Engineer: The surface this minibinder covers on thymidylate kinase takes in an exposed strand, a helix and the glycine-rich loop leading into that helix.

The target sequence: MQGYFITFEGPDGAGKTTVINEVVKAIQGQCKREILVTREPGGSKIAEKIRDIILDPANTEMNAKTEALLYAASRSQHVSEIINPALKRGDLVMSDRFVDSSLAYQGQGRGLGIDEVAQINAFATGHLEPDLTIFLDLDPAQGLARIAKVRSGSEDRLEQEKLAFHEEVYRGYQKVNQAHPDRVKVVDASQDLPQVVAASVKLVKSTFPELF

The starting binder, 64 residues: AKVYFTDPYGNIAEAVELRVSPDDLIYDEDNDYYYYVDEDGDYYYLNGDDPSISDDYFLYKLKR

Predicted starting complex, target first:
Amino acid sequence: MQGYFITFEGPDGAGKTTVINEVVKAIQGQCKREILVTREPGGSKIAEKIRDIILDPANTEMNAKTEALLYAASRSQHVSEIINPALKRGDLVMSDRFVDSSLAYQGQGRGLGIDEVAQINAFATGHLEPDLTIFLDLDPAQGLARIAKVRSGSEDRLEQEKLAFHEEVYRGYQKVNQAHPDRVKVVDASQDLPQVVAASVKLVKSTFPELF
Amino acid sequence: AKVYFTDPYGNIAEAVELRVSPDDLIYDEDNDYYYYVDEDGDYYYLNGDDPSISDDYFLYKLKR
Repeated sequence: MQGYFITFEGPDGAGKTTVINEVVKAIQGQCKREILVTREPGGSKIAEKIRDIILDPANTEMNAKTEALLYAASRSQHVSEIINPALKRGDLVMSDRFVDSSLAYQGQGRGLGIDEVAQINAFATGHLEPDLTIFLDLDPAQGLARIAKVRSGSEDRLEQEKLAFHEEVYRGYQKVNQAHPDRVKVVDASQDLPQVVAASVKLVKSTFPELF
Repeated sequence: AKVYFTDPYGNIAEAVELRVSPDDLIYDEDNDYYYYVDEDGDYYYLNGDDPSISDDYFLYKLKR
């Protein structure tokens, strides 16, 4: 019995974590499969150690190619140790970020090229693709503003240098989404949380009616 | 259906939900995650780094 693979993508501040959790809460009583929620980078012991290298602010000398390769390495371990075994068990797997994040952030945002990063990640994942990608669509400036409100009060409301990068990442997502209309479904994340969750639940149930 | 999630330490845990106000949610900027500490000193984690602005949050206590 093969499992099903859902990924959540979107700009920082779109609310992916909260939306995933509320979707799980809404569906778990009806879902016929066990549900695994995971995240990238990270998700397994080795993948979390690689995440620590990527996120360490002391690693200021990390070049874009190294960054992309480390994300792919973390993803390769995460797929092998966590995602693939769960799919083979028949689980419904929900990942907070996957390959599309690397295409948008490293491919577009860092200027490495979407196709180049896609080839690296096709190797890293053994060509694993999600059955459904829910893209939480939000303007990058609004996303950064939401992050500032959630975090402690020592923050700047908006960092201008971060905005330019996140706008480039958003353009990367637009290219990726347009290339994969069959698996990528857009949800307007500027709506209130109940509406975003309801739209996401509807996509999950309509894509996998046999699970409910 | 049972729900479980991966944690910041690379373990798999069964989910335990808890309602928390935004004022009690703590951001660990060194490790890029959010958590809550209850009155007994127990830690509860978000399973990601991207919460919405909310009057409550859905958290998971890691069962070790």

How do they meet?

Analyst: Structures and binding changes here are all computed predictions, not lab measurements. The binder's first strand pairs with target Ile35 and Val37. Binder Asp50 sits against the target's Gly13 to Thr17 stretch, and binder Phe58 lies on the helix at target Asn21 and Lys25.

Engineer: Each round builds on the working design, the best so far. Explain what N11M does to binding.

Analyst: It leaves predicted binding about unchanged. Binder Asn11, in the second strand, only grazes target Lys45, and methionine finds no lasting partner. The starting sequence remains the working design.

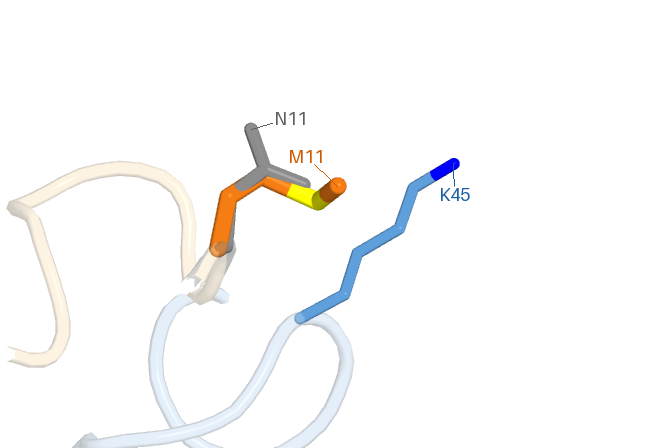
N11M beside target Lys45, with the old side chain gray, the new one orange and target residues blue. Dashes in these pictures mark polar contacts in a single prediction; the text follows the consensus of the predictions, so the two can differ.

Engineer: With N31Q, D50N and F58P, does the binder become less sticky?

Analyst: Yes, far less sticky in the prediction, so all are dropped. No reliable pose emerges. Binder Asn31 had no steady contact to lose, but D50N removes the charge that paired with target Lys16, and proline at binder 58 removes a ring and a backbone NH from a strand. Either could plausibly matter.

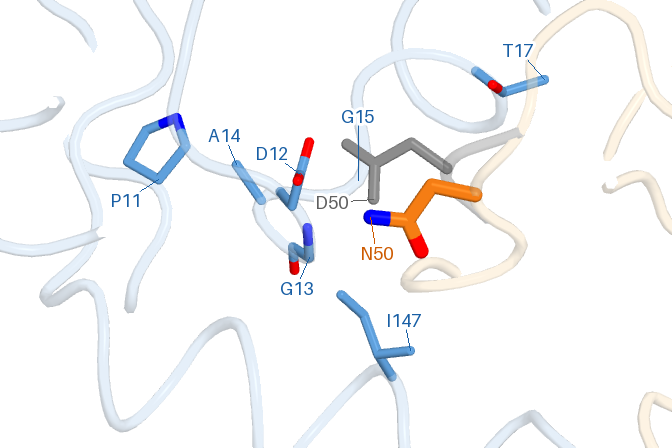
D50N, with the variant laid onto the earlier pose, near target Gly13, Ala14, Gly15 and Thr17.

Engineer: Claim: the variant with E17M, D24N and F58Q binds about as well as the working design. True or false?

Analyst: False; it is predicted to bind far worse and is discarded. Again the pose is uncertain. Binder Glu17 only brushed target Lys25 and binder Asp24 had no steady partner, so I suspect the loss of Phe58 from the target helix, though this round cannot isolate it.

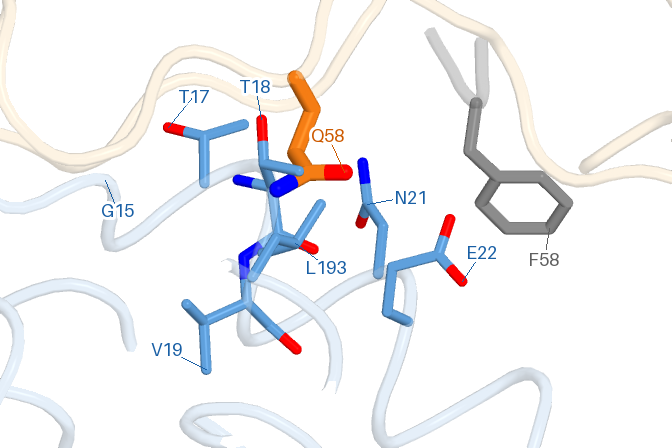
F58Q, with the variant laid onto the earlier pose, near target Thr18, Asn21 and Glu22.

Engineer: Would D30V hurt the binder's grip?

Analyst: No, binding is expected to hold steady. Neither residue at this loop position keeps in touch with the target. Binder Tyr33 gains a hydrogen bond and packing with target Arg39, to no evident benefit, and the change is not kept.

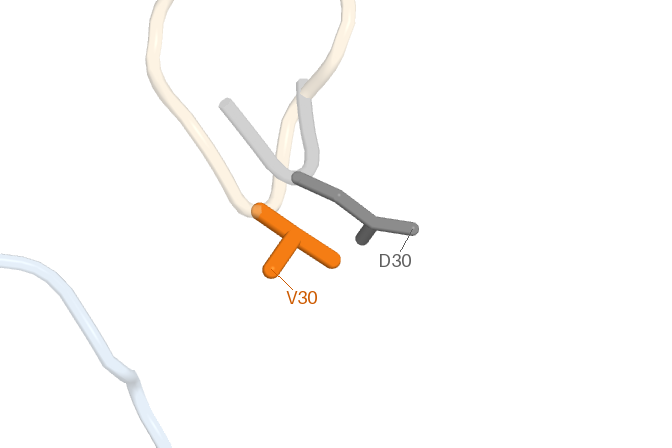
D30V, with no target residue close enough to draw.

Engineer: Explain what E17L, N31K and F58L do together.

Analyst: They enhance predicted binding, and all enter the working design. Where binder Glu17 hardly reached the helix, Leu17 rests against target Asn21, Val24 and Lys25, with a backbone hydrogen bond to Lys25. Binder Lys31 gives an idle loop position salt bridges to target Glu48 and Asp52. Binder Leu58 keeps phenylalanine's contacts and adds target Glu22. Nonpolar coverage of the helix and complementary charge may both contribute.

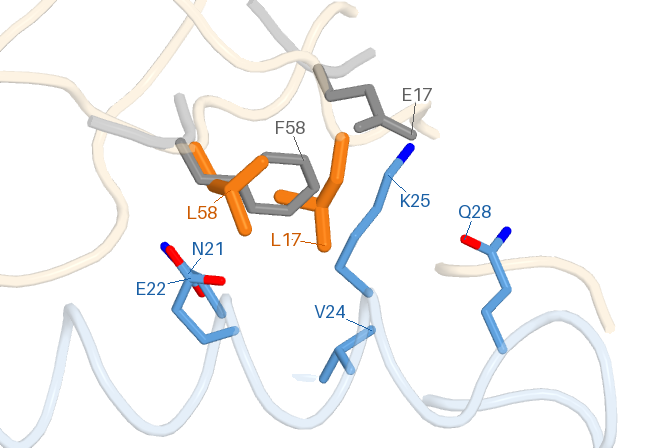
F58L and E17L with target Asn21, Glu22, Val24, Lys25 and Gln28.

Engineer: Do V3I, N47L and D49S make the binder less sticky?

Analyst: Yes, less sticky as modelled, so the set is dropped. Binder Ile3 touches target Val24 and Gln28 as valine did. Binder Leu47 trades faint contacts for packing against target Val37 and a backbone hydrogen bond to Asn21, while binder Ser49 loses aspartate's salt bridge to target Arg51. Their effects cannot be separated here.

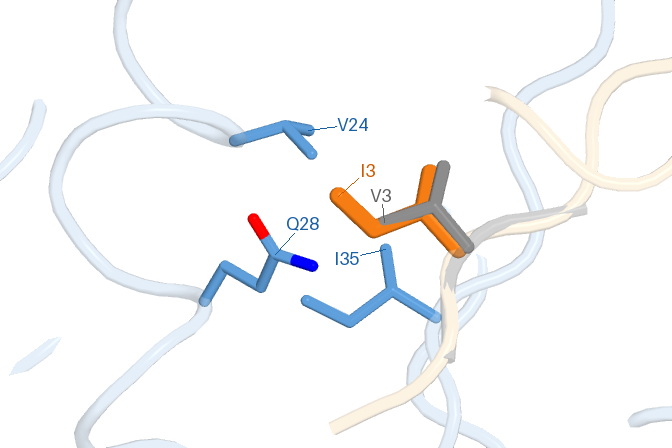
V3I with target Val24, Gln28 and Ile35.

Engineer: Claim: with N47L alone, binding about equals the working design's. True or false?

Analyst: False; predicted binding is worse, and binder Asn47 stays. Leucine leans on target Arg39, which asparagine only skimmed, but binder Lys2, Tyr4 and Leu58 lose packing with target Glu34, Leu36 and Asn21, respectively. This loop change seems to unsettle contacts elsewhere and could account for the previous round's loss.

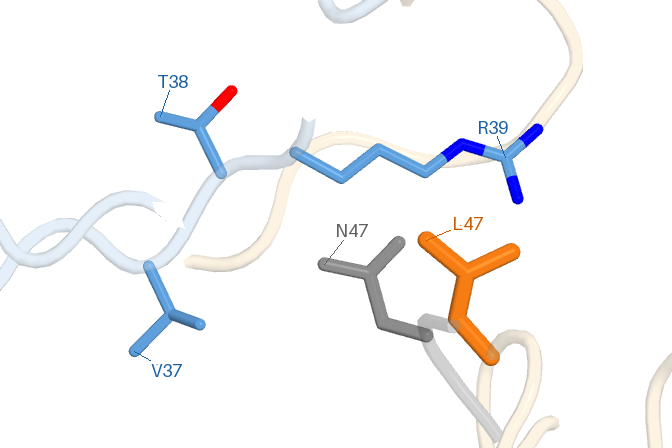
N47L with target Val37, Thr38 and Arg39.

Engineer: Would L58Q hurt the grip?

Analyst: Yes, it is predicted to weaken binding and is rejected. Binder Leu58 spans target Asn21, Glu22 and Lys25, whereas glutamine holds only Lys25, and the binder's first strand loses some packing too. A polar amide probably covers this helix face less well than a branched hydrocarbon.

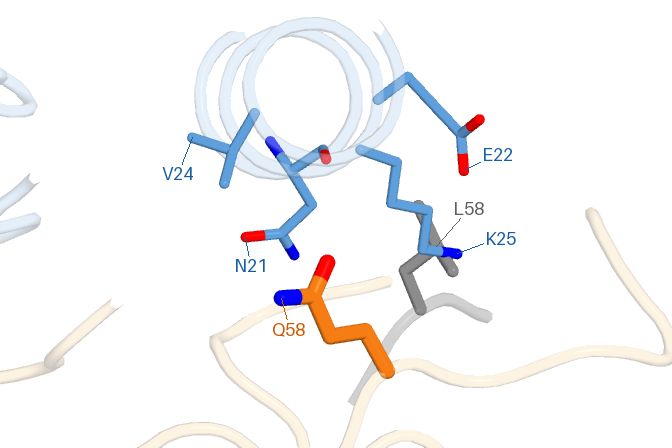
L58Q with target Asn21, Glu22, Val24 and Lys25.

Engineer: Explain what V3I and L46S do to binding.

Analyst: They enhance it in the prediction, and both join the working design. Binder Ile3 puts a slightly larger nonpolar group against the same target residues, Val24 and Gln28. At binder loop position 46, leucine's contact with target Thr17 gives way to a serine hydrogen bond with target Asn21. Either change could supply the gain.

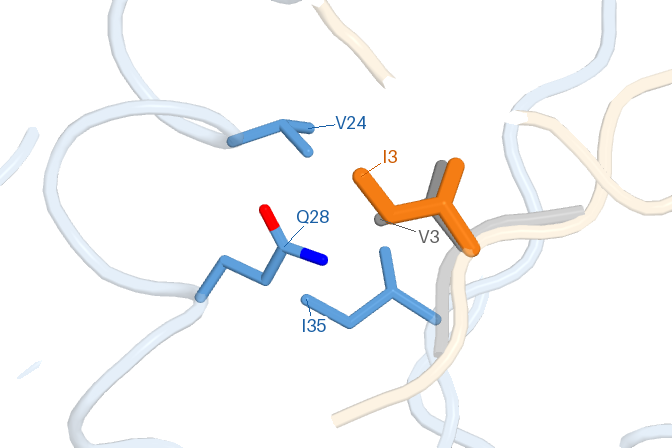
V3I beside target Val24, Gln28 and Ile35.

Engineer: With P8D and P51L, is the binder less sticky?

Analyst: Yes, it is computed to be much less sticky, and the pair is dropped. Binder Asp8 forms a salt bridge with target Arg39, which proline scarcely reached, but the pose shifts. Binder Leu51 has no steady partner where proline met target Val150, and binder Leu17 and Arg19 lose contacts on the helix. The new salt bridge may come at the expense of the overall fit.

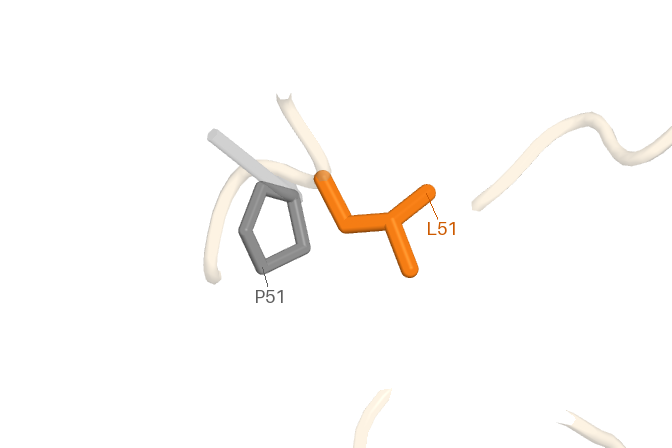
P51L, with the old binder laid onto the new pose and no target residue close enough to draw.

Engineer: Claim: the P51L variant and the working design bind about equally. True or false?

Analyst: False; the variant is predicted to bind better and becomes the working design. Binder position 51 moves from target Val150 to Thr17. Beside it, binder Asp50 gains a hydrogen bond to target Gly13's backbone and a salt bridge to Lys16, and binder Ser52 gains a backbone hydrogen bond to target Thr18. Leucine may help the loop settle, and the previous loss points to P8D, alone or in combination.

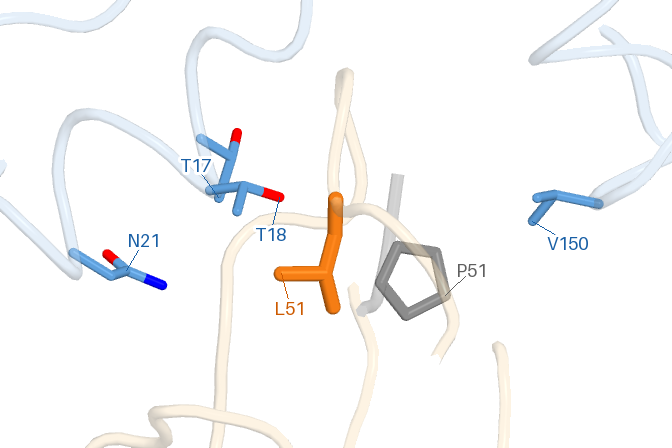
P51L with target Thr17, Thr18, Asn21 and Val150.

Engineer: Would L58A hurt the grip?

Analyst: Yes, predicted binding weakens greatly, so binder Leu58 stays. Alanine touches only target Asn21, giving up Glu22, Lys25 and the backbone hydrogen bond. Binder Leu17 also loses target Asn21. Together with the glutamine result, this suggests the position needs both bulk and nonpolar character.

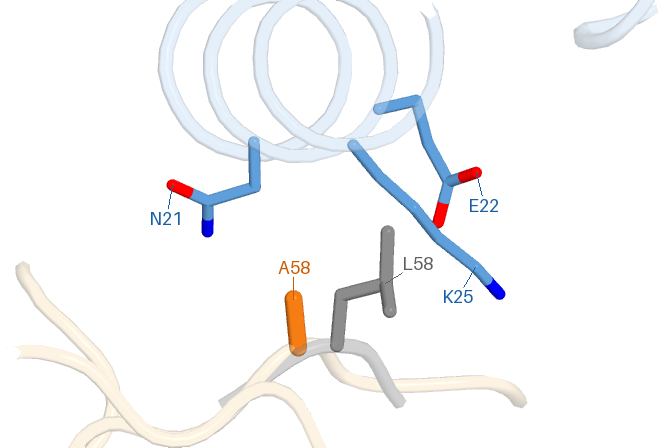
L58A with target Asn21, Glu22 and Lys25.

Engineer: Explain what P8I and E29D do.

Analyst: They impair modelled binding and are not kept. Binder Ile8, like proline, only grazes target Arg39 and Glu48. The shorter binder Asp29 still touches target Ser154 but lacks glutamate's hydrogen bond. Binder Leu17 also loses much of its hold on the helix, which may outweigh gains elsewhere; which loop change is responsible is unclear.

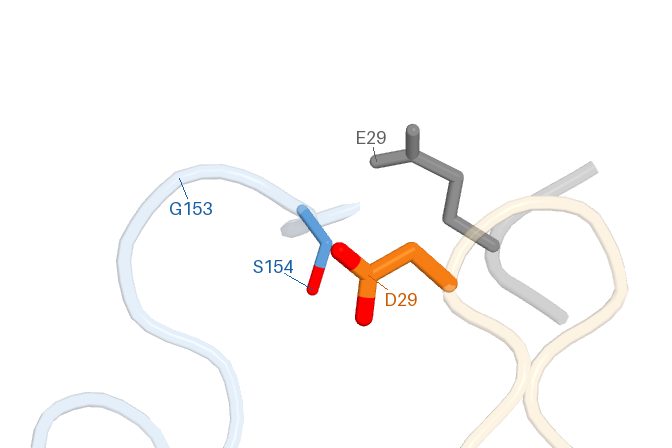
E29D with target Gly153 and Ser154.

Engineer: Do G10S and L51E make the binder less sticky?

Analyst: Yes, far less sticky by prediction, so both are dropped. Binder Ser10 hydrogen-bonds to the backbone of target Ser44 and Lys45, which glycine hardly touched. Binder Glu51, however, gives up target Thr17 and sits near target Asp12. Repulsion between those acids may explain why binder Asp50 and Ser52 lose contacts.

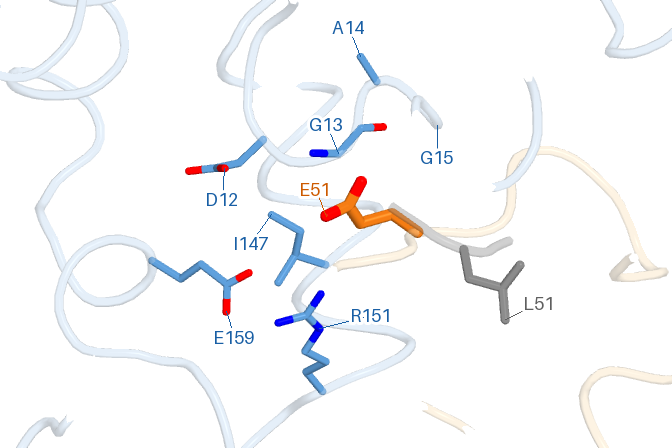
L51E with target Asp12, Gly13, Gly15 and Arg151.

Engineer: Claim: F5V leaves binding about equal. True or false?

Analyst: False; the variant is predicted to bind better, and F5V is carried forward. Both side chains rest on target Val37, while binder Ile12 moves from target Ile82 to Leu36. Valine's preference for strands may suit this paired segment, but the contacts do not clearly explain the gain.

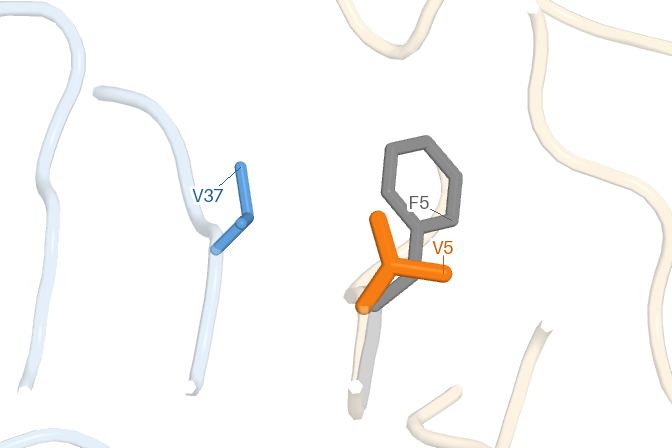
F5V with target Val37.

Engineer: Would S52G hurt the grip?

Analyst: Yes, it is expected to weaken binding, so binder Ser52 stays. Serine lies against target Thr18 with a backbone hydrogen bond; glycine merely brushes target Val150. Binder Asp50 also loses its salt bridge to target Lys16, perhaps because glycine makes the loop too flexible.

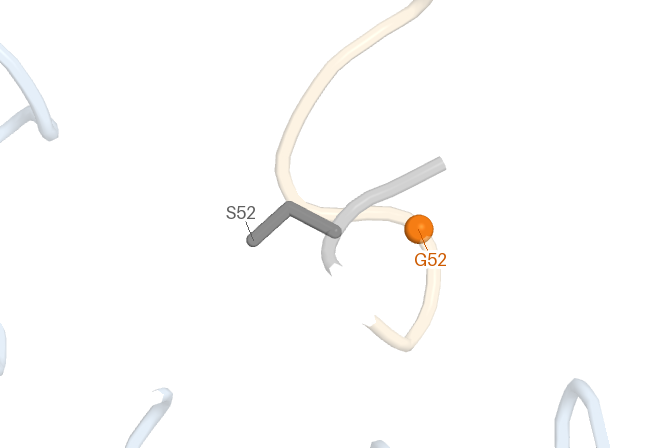
S52G, with the old binder laid onto the new pose and no target residue close enough to draw.

Engineer: Explain what D49S, I53D and S54E do.

Analyst: They leave predicted binding about the same, and the working design stands. In this binder loop, Ser49 keeps the backbone hydrogen bond to target Thr17, Asp53 swaps packing against target Val150 for a salt bridge to target Lys149, and Glu54 newly reaches target Leu193. The effects may be small or may cancel.

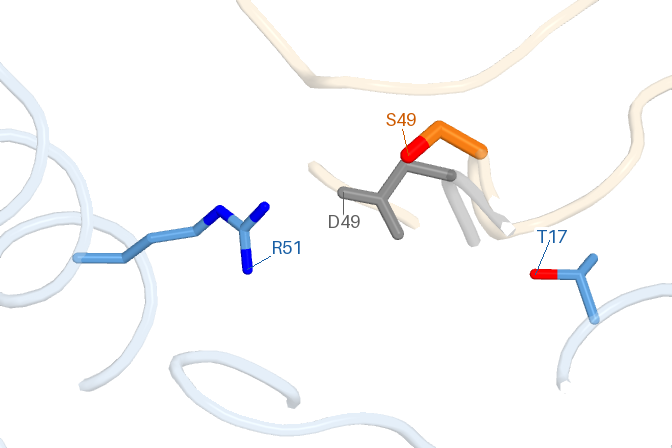
D49S with target Thr17 and Arg51.

Engineer: With K2T and L51N, is the binder less sticky?

Analyst: Yes, less sticky in the prediction, and neither is kept. Binder Thr2 retains backbone pairing with target Ile35 but loses lysine's contact with target Glu34. Binder Asn51 makes only glancing contacts in place of leucine's hold on target Thr17, and binder Asp49 and Asp50 each lose a hydrogen bond to that threonine. This fits a preference for leucine at 51, though K2T may share the blame.

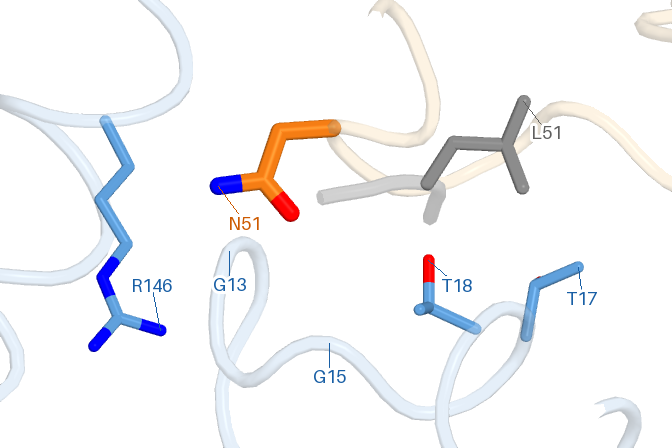
L51N with target Gly13, Gly15, Thr17, Thr18 and Arg146.

Engineer: Which design is best overall?

Analyst: The one carrying V3I, F5V, E17L, N31K, L46S, P51L and F58L. It is predicted to bind far better than the start, with a confidently modelled interface.

Its sequence: AKIYVTDPYGNIAEAVLLRVSPDDLIYDEDKDYYYYVDEDGDYYYSNGDDLSISDDYLLYKLKR

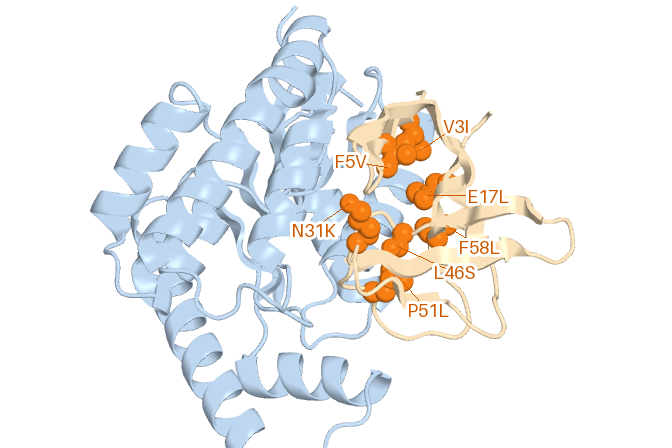
The whole final complex, with the target pale blue, the binder pale orange and side chains that differ from the start as orange spheres.

Engineer: What does this target want from a binder?

Analyst: The predictions favor a binder strand, positions 2 to 6, paired with target Ile35 and Val37, with valine preferred to phenylalanine at 5. Over the target helix from Asn21 to Lys25, they favor substantial nonpolar side chains: binder Leu58 and, less certainly, Leu17 and Ile3. At the glycine-rich loop, they favor binder Asp50, whose carboxylate meets backbone NH groups and target Lys16, supported by binder Leu51 and Ser52 on target Thr17 and Thr18. Binder Arg19, Lys31 and Asp32 add complementary charges opposite target Glu22, Asp52 and Arg51.

On the binder, the predictions argue against a small or polar residue at 58, leucine at 47 and glycine at 52. Combined changes also cast doubt on neutralizing Asp50, replacing Pro8 and putting a polar or acidic residue at 51. A new contact appears worth little when it loosens the hold on the target's strand, helix or loop.